Biochemist: The target is bacterial small ribosomal subunit protein bS20: MAMHKSAKTRIRRNARRNVLNTARRSGTRTAIKKVDEAVKAGDYAAAMEALKNAQPEIQRSAGKGLLHKRTASRKISRLSARVKTLKK

The starting minibinder is: SEEGEGGFSEEERRRLLRAAIEEAAEEMRDIVRAMLRDGVPEKQALLEFKEDVEIRAREKGLDYDIEKHPEDLDEIEEAFERLVAAARQ

Backbone model:
Amino acid sequence: MAMHKSAKTRIRRNARRNVLNTARRSGTRTAIKKVDEAVKAGDYAAAMEALKNAQPEIQRSAGKGLLHKRTASRKISRLSARVKTLKK
Amino acid sequence: SEEGEGGFSEEERRRLLRAAIEEAAEEMRDIVRAMLRDGVPEKQALLEFKEDVEIRAREKGLDYDIEKHPEDLDEIEEAFERLVAAARQ
């Protein structure tokens, strides 16, 4: 059975949206990893910079429905708490 | 003993990962319950659980990337299934 034109258009849009969502999820994971790496290195300035970059990535993923809002808040809170341990 | 991620022995790596899984399952129970109530697909909730395990493993000192450890997926997914069952009760 041949697909209707509208079904083909939906499939192409869904595929493109999936690529964008995958890139955003990967970018968020990368941003979080950079915070973890800076904290492991004990570098407060680098950890603060990494956190500054990670917060908007996490919030953007939540705004796009890739993360539940409570998960996003928890990720930010946990990362912030770890960065604060370096402020000794 | 064999060295693993972050300079830990393989036994210590497994112990720390298992602790991360248990902590994620315990602490995410209310969040997973909220996700299910909000209609979040279980596949997305599983992805968020996997990411929480990864973060917790890194908090414990592991250089952990869940995508590089497919051998851990069965244990993580089994813990998630128990978490979903508990969240629905």

Structural biologist: Every structure and outcome here is a computed view of the interface, not a laboratory measurement.

Biochemist: E48S changes a glutamate in binder helix 2 that rests against target L67, H68 and T71, hydrogen bonding to T71 and the H68 backbone. Is it correct to say this mutant is predicted to outperform our reference, the starting design?

Structural biologist: No, it is predicted to underperform badly, and it has no reliable pose. Serine is probably too short to reach those hydrogen bond partners.

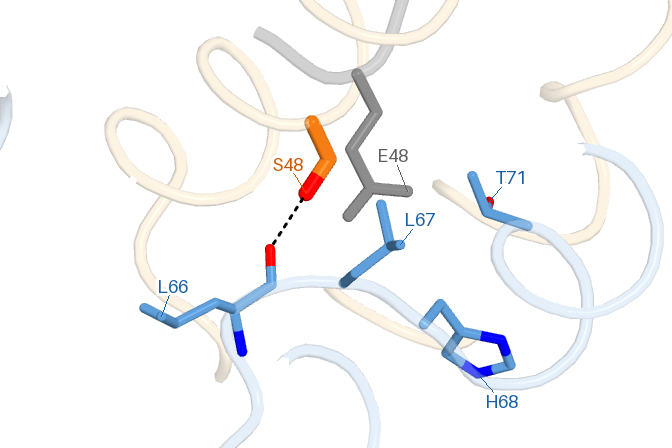
E48S is shown beside target L67, H68 and T71, with the old side chain gray, the new one orange and target residues blue. Here and below, any dashes link polar atoms that lie close in one sampled model; the discussion ignores those that don't recur across predictions.

Biochemist: R58N replaces a helix 2 arginine lying against target D36 and the similarly charged K33. Is predicted binding tighter, looser or the same?

Structural biologist: Looser, and the binder's placement becomes uncertain. The long arginine's contacts may be worth more than relief from charge repulsion.

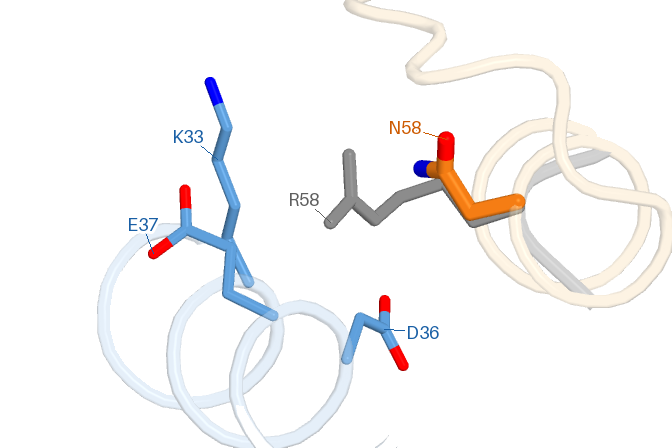
R58N is overlaid on the reference pose near target K33, D36 and E37.

Biochemist: Binder E51, in helix 2, forms salt bridges with target R25 and K75 and touches R29. If we swap in E51G, does the modelled hold change?

Structural biologist: Yes, it weakens sharply, with no dependable pose. Glycine removes the charge pairing, and its flexibility may also destabilize the helix.

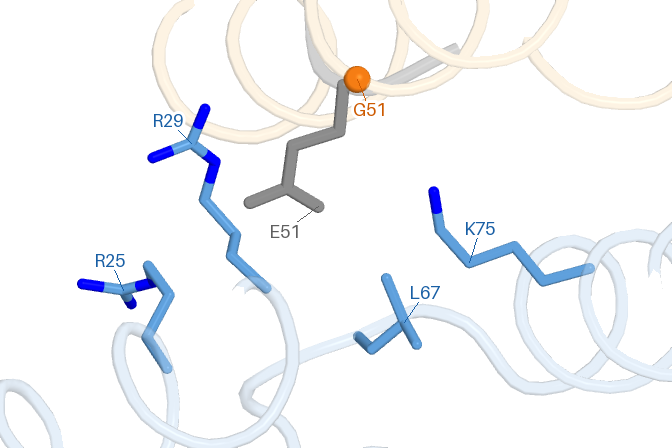
E51G is shown with target R25, R29, L67 and K75.

Biochemist: R58I puts isoleucine at the position beside target K33 and D36. Is it predicted to outperform the reference?

Structural biologist: No, it underperforms, and its contacts cannot be assigned with confidence. Neither a polar nor a hydrophobic replacement matches arginine, which suggests that reach matters here.

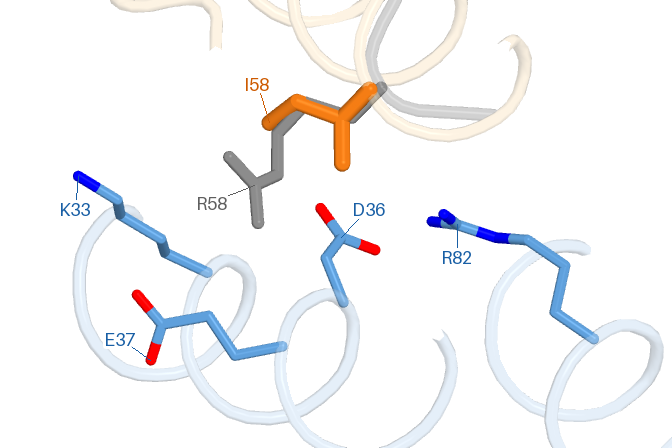
R58I is overlaid on the reference pose near target K33, D36, E37 and R82.

Biochemist: E59K reverses a helix 2 charge that pairs with target R78 and lies against R82. What is the verdict?

Structural biologist: Much looser, the prediction says, with no clear docking arrangement. A lysine facing those arginines probably turns attraction into repulsion.

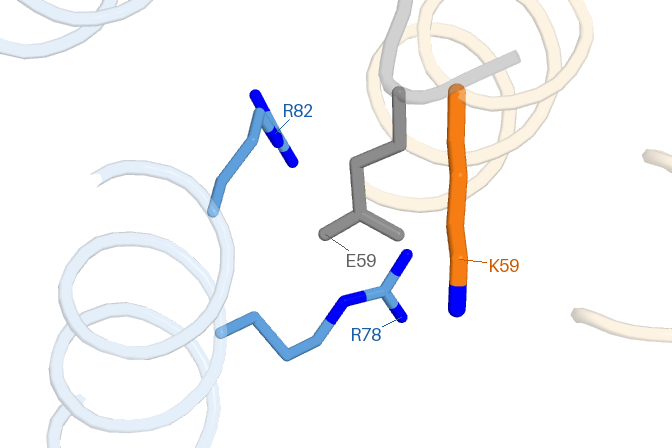
E59K is shown with target R78 and R82.

Biochemist: Binder A34, in helix 1, only grazes target H68 and R70. Does A34I hold on any differently?

Structural biologist: Yes, it is predicted to lose much of its hold, and no trustworthy pose emerges. A bulky, branched side chain may not fit where alanine does.

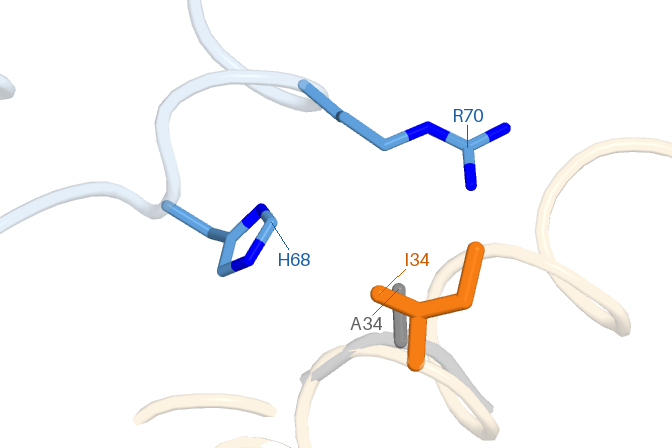
A34I is overlaid on the reference pose near target H68 and R70.

Biochemist: D65S changes a binder loop aspartate that forms a salt bridge with target R29. Is it fair to expect it to beat the reference?

Structural biologist: No, it is predicted to underperform, and its position on the target is unclear. Serine is uncharged, so the lost pairing is the likely cost, even in a loop.

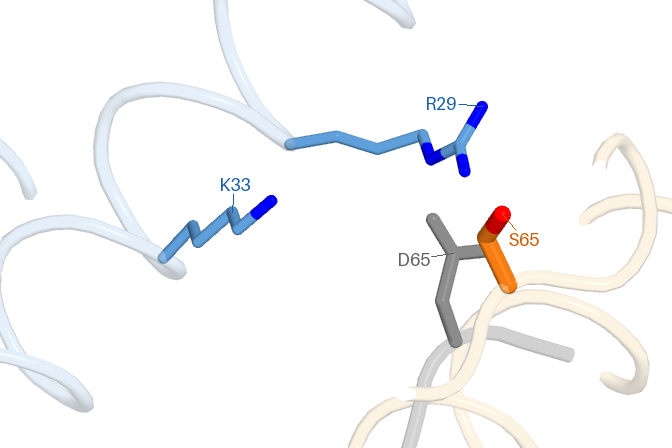
D65S is shown with target R29 and K33.

Biochemist: F8E alters a binder loop residue with no lasting target contact. Tighter, looser or the same?

Structural biologist: About the same in the prediction, so the reference stays. The glutamate finds no consistent partner either, suggesting that negative charge does little away from the interface.

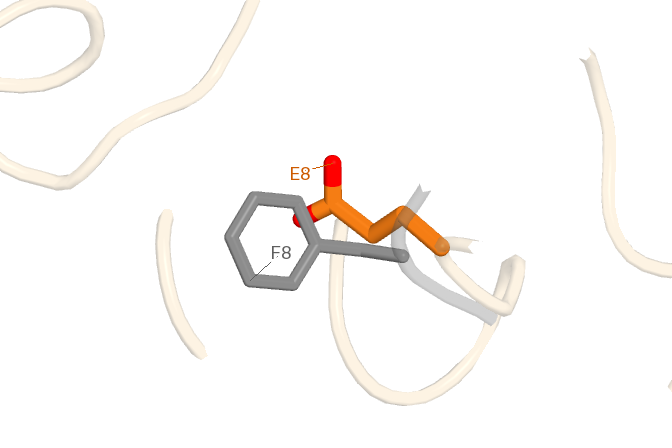
F8E is shown with the reference binder overlaid on the mutant's pose and no target residue near enough to draw.

Biochemist: Binder D52, in helix 2, just brushes target K75. If we swap in D52E, does the hold change?

Structural biologist: Yes, it is predicted to hold on better, and it becomes the reference. Binder E52 forms salt bridges with target R74 and R78, probably because the extra methylene brings its charge within reach. Binder R58 gains a backbone hydrogen bond with target K40 but leaves target D36. The bridges from binder E27 to target R78 and from binder E51 to target K75 also disappear.

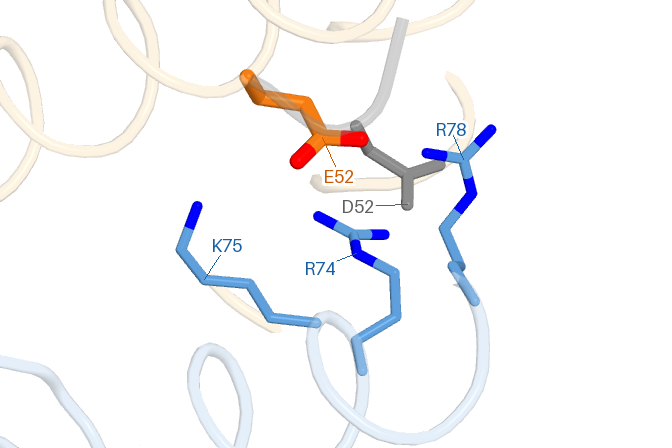
D52E is shown with target R74, K75 and R78.

Biochemist: E52A now removes that glutamate bridging target R74 and R78. Does it outperform the new reference?

Structural biologist: No, its computed binding is far worse, with no convincing pose. Taken with the aspartate comparison, this suggests the position needs both negative charge and length.

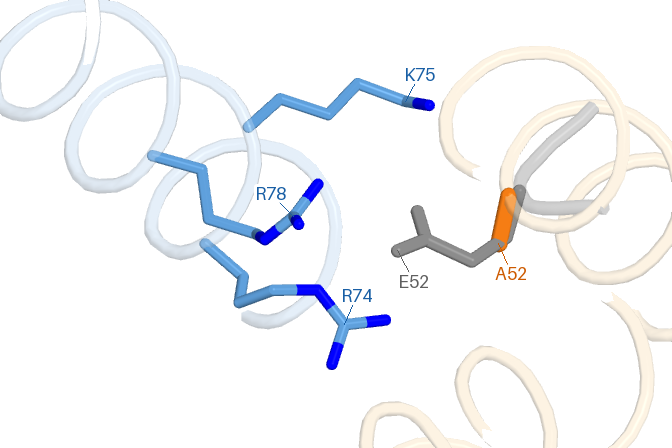
E52A is overlaid on the reference pose near target R74, K75 and R78.

Biochemist: I31V trims a helix 1 isoleucine nestled against target R70 and R74. Your verdict?

Structural biologist: Predicted binding is far looser. Valine still touches both arginines, while binder R58 loses its backbone hydrogen bond with target K40. The fit may be less snug, but the contacts do not explain so large a drop.

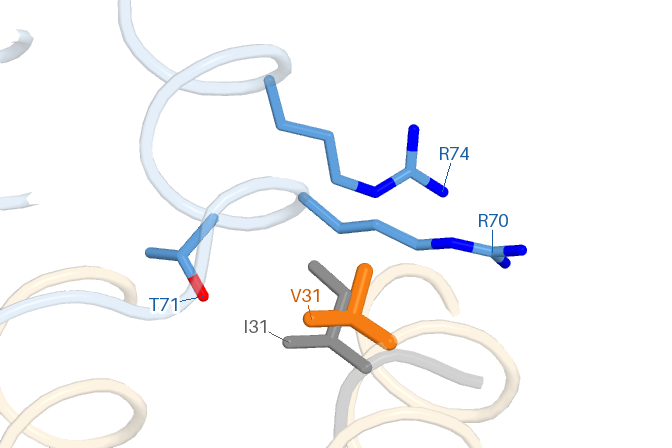
I31V is shown with target R70, T71 and R74.

Biochemist: A34D puts an acid where the binder's alanine skims target H68 and R70. Does the hold differ?

Structural biologist: Yes, the modelled hold weakens, although the aspartate lies against target R70 and forms a salt bridge with it. Binder I31 loses contact with target R74, and binder R58 loses its bond with target K40. As with isoleucine, a larger residue here may disturb the surrounding fit.

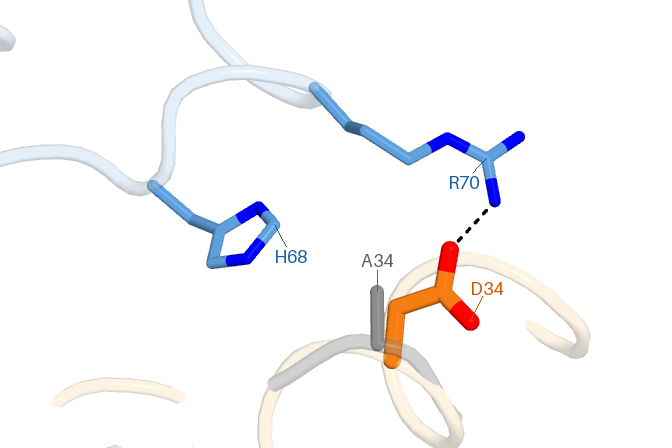
A34D is shown with target H68 and R70.

Biochemist: R56A removes a helix 2 arginine close to the like charges of target R74 and R78. Is it correct to say it outperforms the reference?

Structural biologist: No, it is predicted to underperform. Alanine hardly reaches target R78. Binder E23 and E51 gain bridges to target R78 and K75 respectively, and binder R58 trades its bond with target K40 for contact with D36. The arginine's length may support the interface despite its charge.

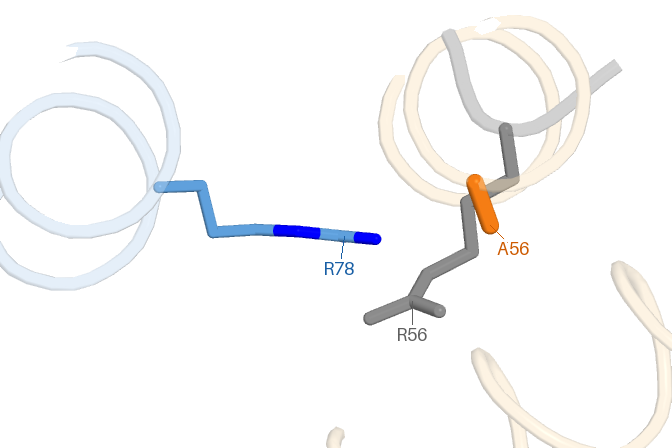
R56A is shown with target R78.

Biochemist: M28D replaces a helix 1 methionine in glancing contact with target R74. Tighter, looser or the same?

Structural biologist: About the same by prediction, so it is not kept. The aspartate bridges to target R74, and binder E27 and E51 regain their bridges to target R78 and K75. However, binder E52 and E59 lose bridges to target R78 and R82 respectively, and the bond with target K40 goes. The gains and losses plausibly cancel.

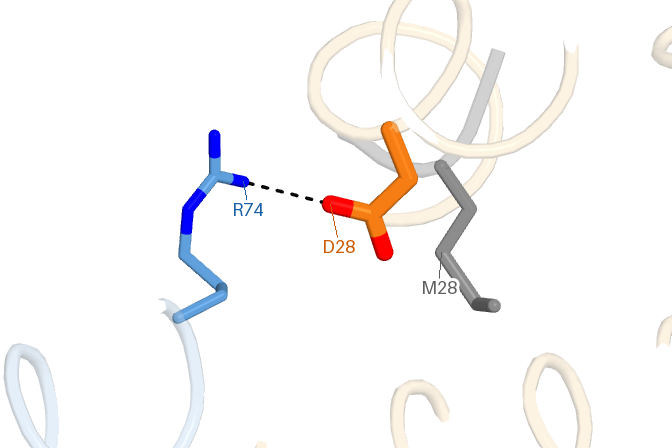
M28D is shown with target R74.

Biochemist: R56V places valine at the binder position near target R74 and R78. Does that alter the hold?

Structural biologist: Yes, the computed hold is weaker. Valine makes only faint contact with target R78, and the new bridges from binder E23 and E51 appear again. The bond with target K40 survives this time, so losing the long side chain is the likelier explanation for both replacements.

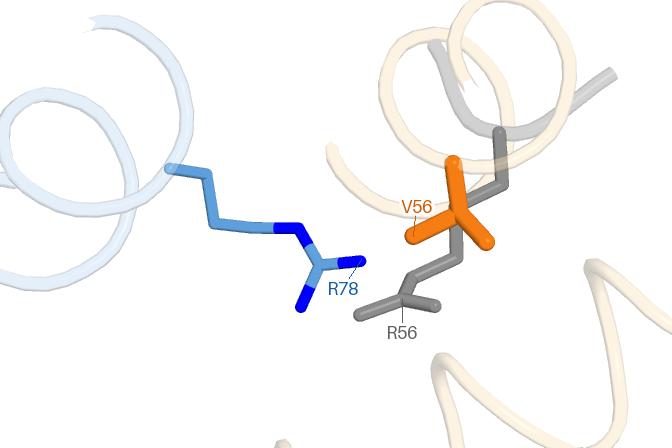
R56V is shown with target R78.

Biochemist: M28F puts an aromatic ring where the binder's methionine grazes target R74. Does this mutant outperform the reference?

Structural biologist: Yes, it is predicted to bind better, and it becomes the reference, with D52E retained. The phenylalanine only brushes target T71, so the contacts offer little explanation. The ring might fill space or steady the binder's helices, but that is conjecture.

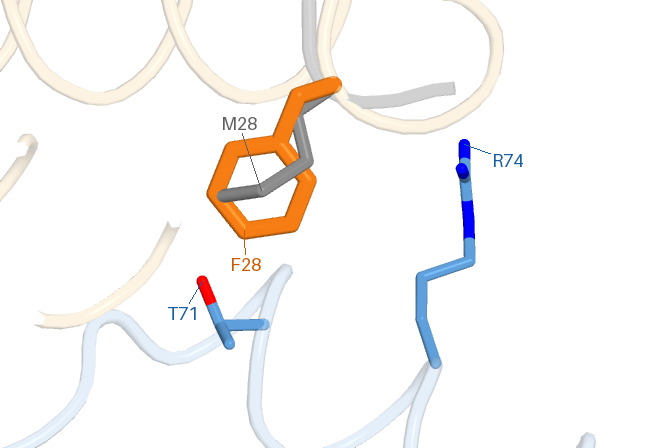
M28F is shown with target T71 and R74.

Biochemist: In this background, binder A34 still sits lightly against target H68 and R70. What is the verdict on A34D here?

Structural biologist: Looser again in the prediction. The aspartate pairs with target R70, binder Q44 gains a hydrogen bond to the target L66 backbone, and binder E51 bridges to target K75. But binder E52 loses bridges to target K75 and R78, and the bond with target K40 is lost. The new pairing seems to come at the expense of more useful ones.

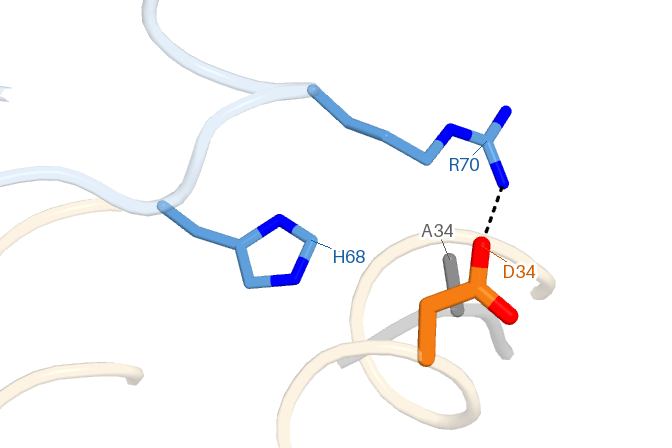
A34D is shown in the M28F background with target H68 and R70.

Biochemist: E51D shortens the helix 2 glutamate that now pairs with target R25 and leans on R29. Does the binder hold on any differently?

Structural biologist: Yes, its predicted hold falls steeply. Aspartate bridges to target R25 and K75, and binder F28, Q44 and R58 gain contacts with target T71, L66 and D36 respectively. Yet binder E52 loses its bridges to target K75 and R78, and the bond with target K40 goes too. The shorter acid may pull the interface into a less favorable arrangement.

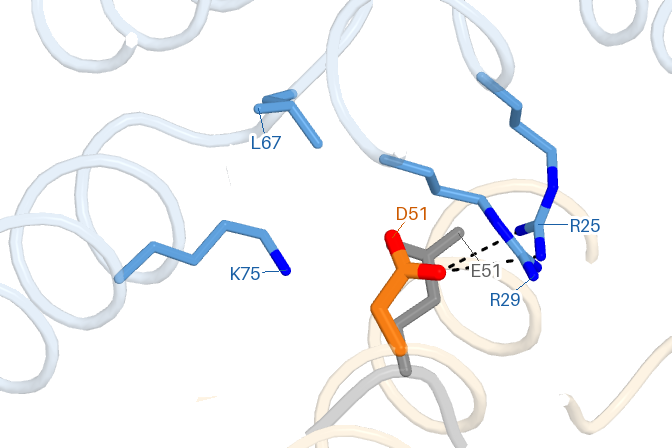
E51D is shown with target R25, R29, L67 and K75.

Biochemist: Which design comes out best overall?

Structural biologist: The one carrying D52E and M28F, which has a confidently modelled interface and is predicted to bind far better than the start: SEEGEGGFSEEERRRLLRAAIEEAAEEFRDIVRAMLRDGVPEKQALLEFKEEVEIRAREKGLDYDIEKHPEDLDEIEEAFERLVAAARQ

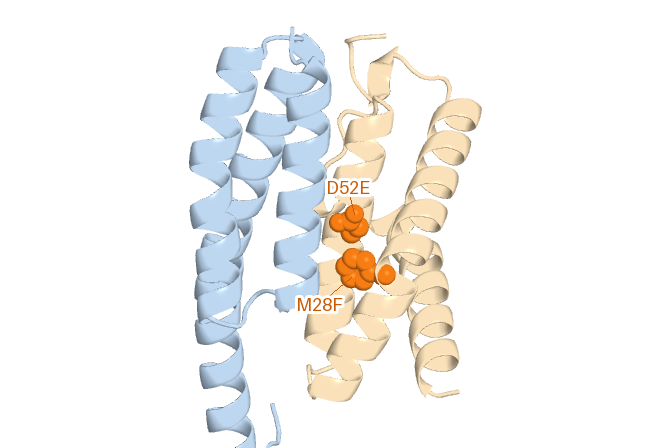
The final complex is shown with the target pale blue, the binder pale orange and the D52E and M28F side chains as orange spheres.

Biochemist: So what does this target want from a binder?

Structural biologist: The predictions favor well-placed acids facing its arginines and lysines, mainly from binder helix 2. Glutamate is preferred at binder position 51 for target R25, at 52 for target K75 and R78, and at 59 for target R78 and R82. Binder E48 supplies hydrogen bonds to target T71 and the H68 backbone, while binder D65 joins E54 and E67 around target R29.

In binder helix 1, they favor phenylalanine at 28, isoleucine at 31 against target R70 and R74, and a small alanine at 34. They disfavor shortening the glutamates at 51 and 52, removing or reversing the key negative charges, and replacing binder R56 or R58 with shorter residues just because like charges lie nearby. A new salt bridge is best judged together with the contacts it displaces.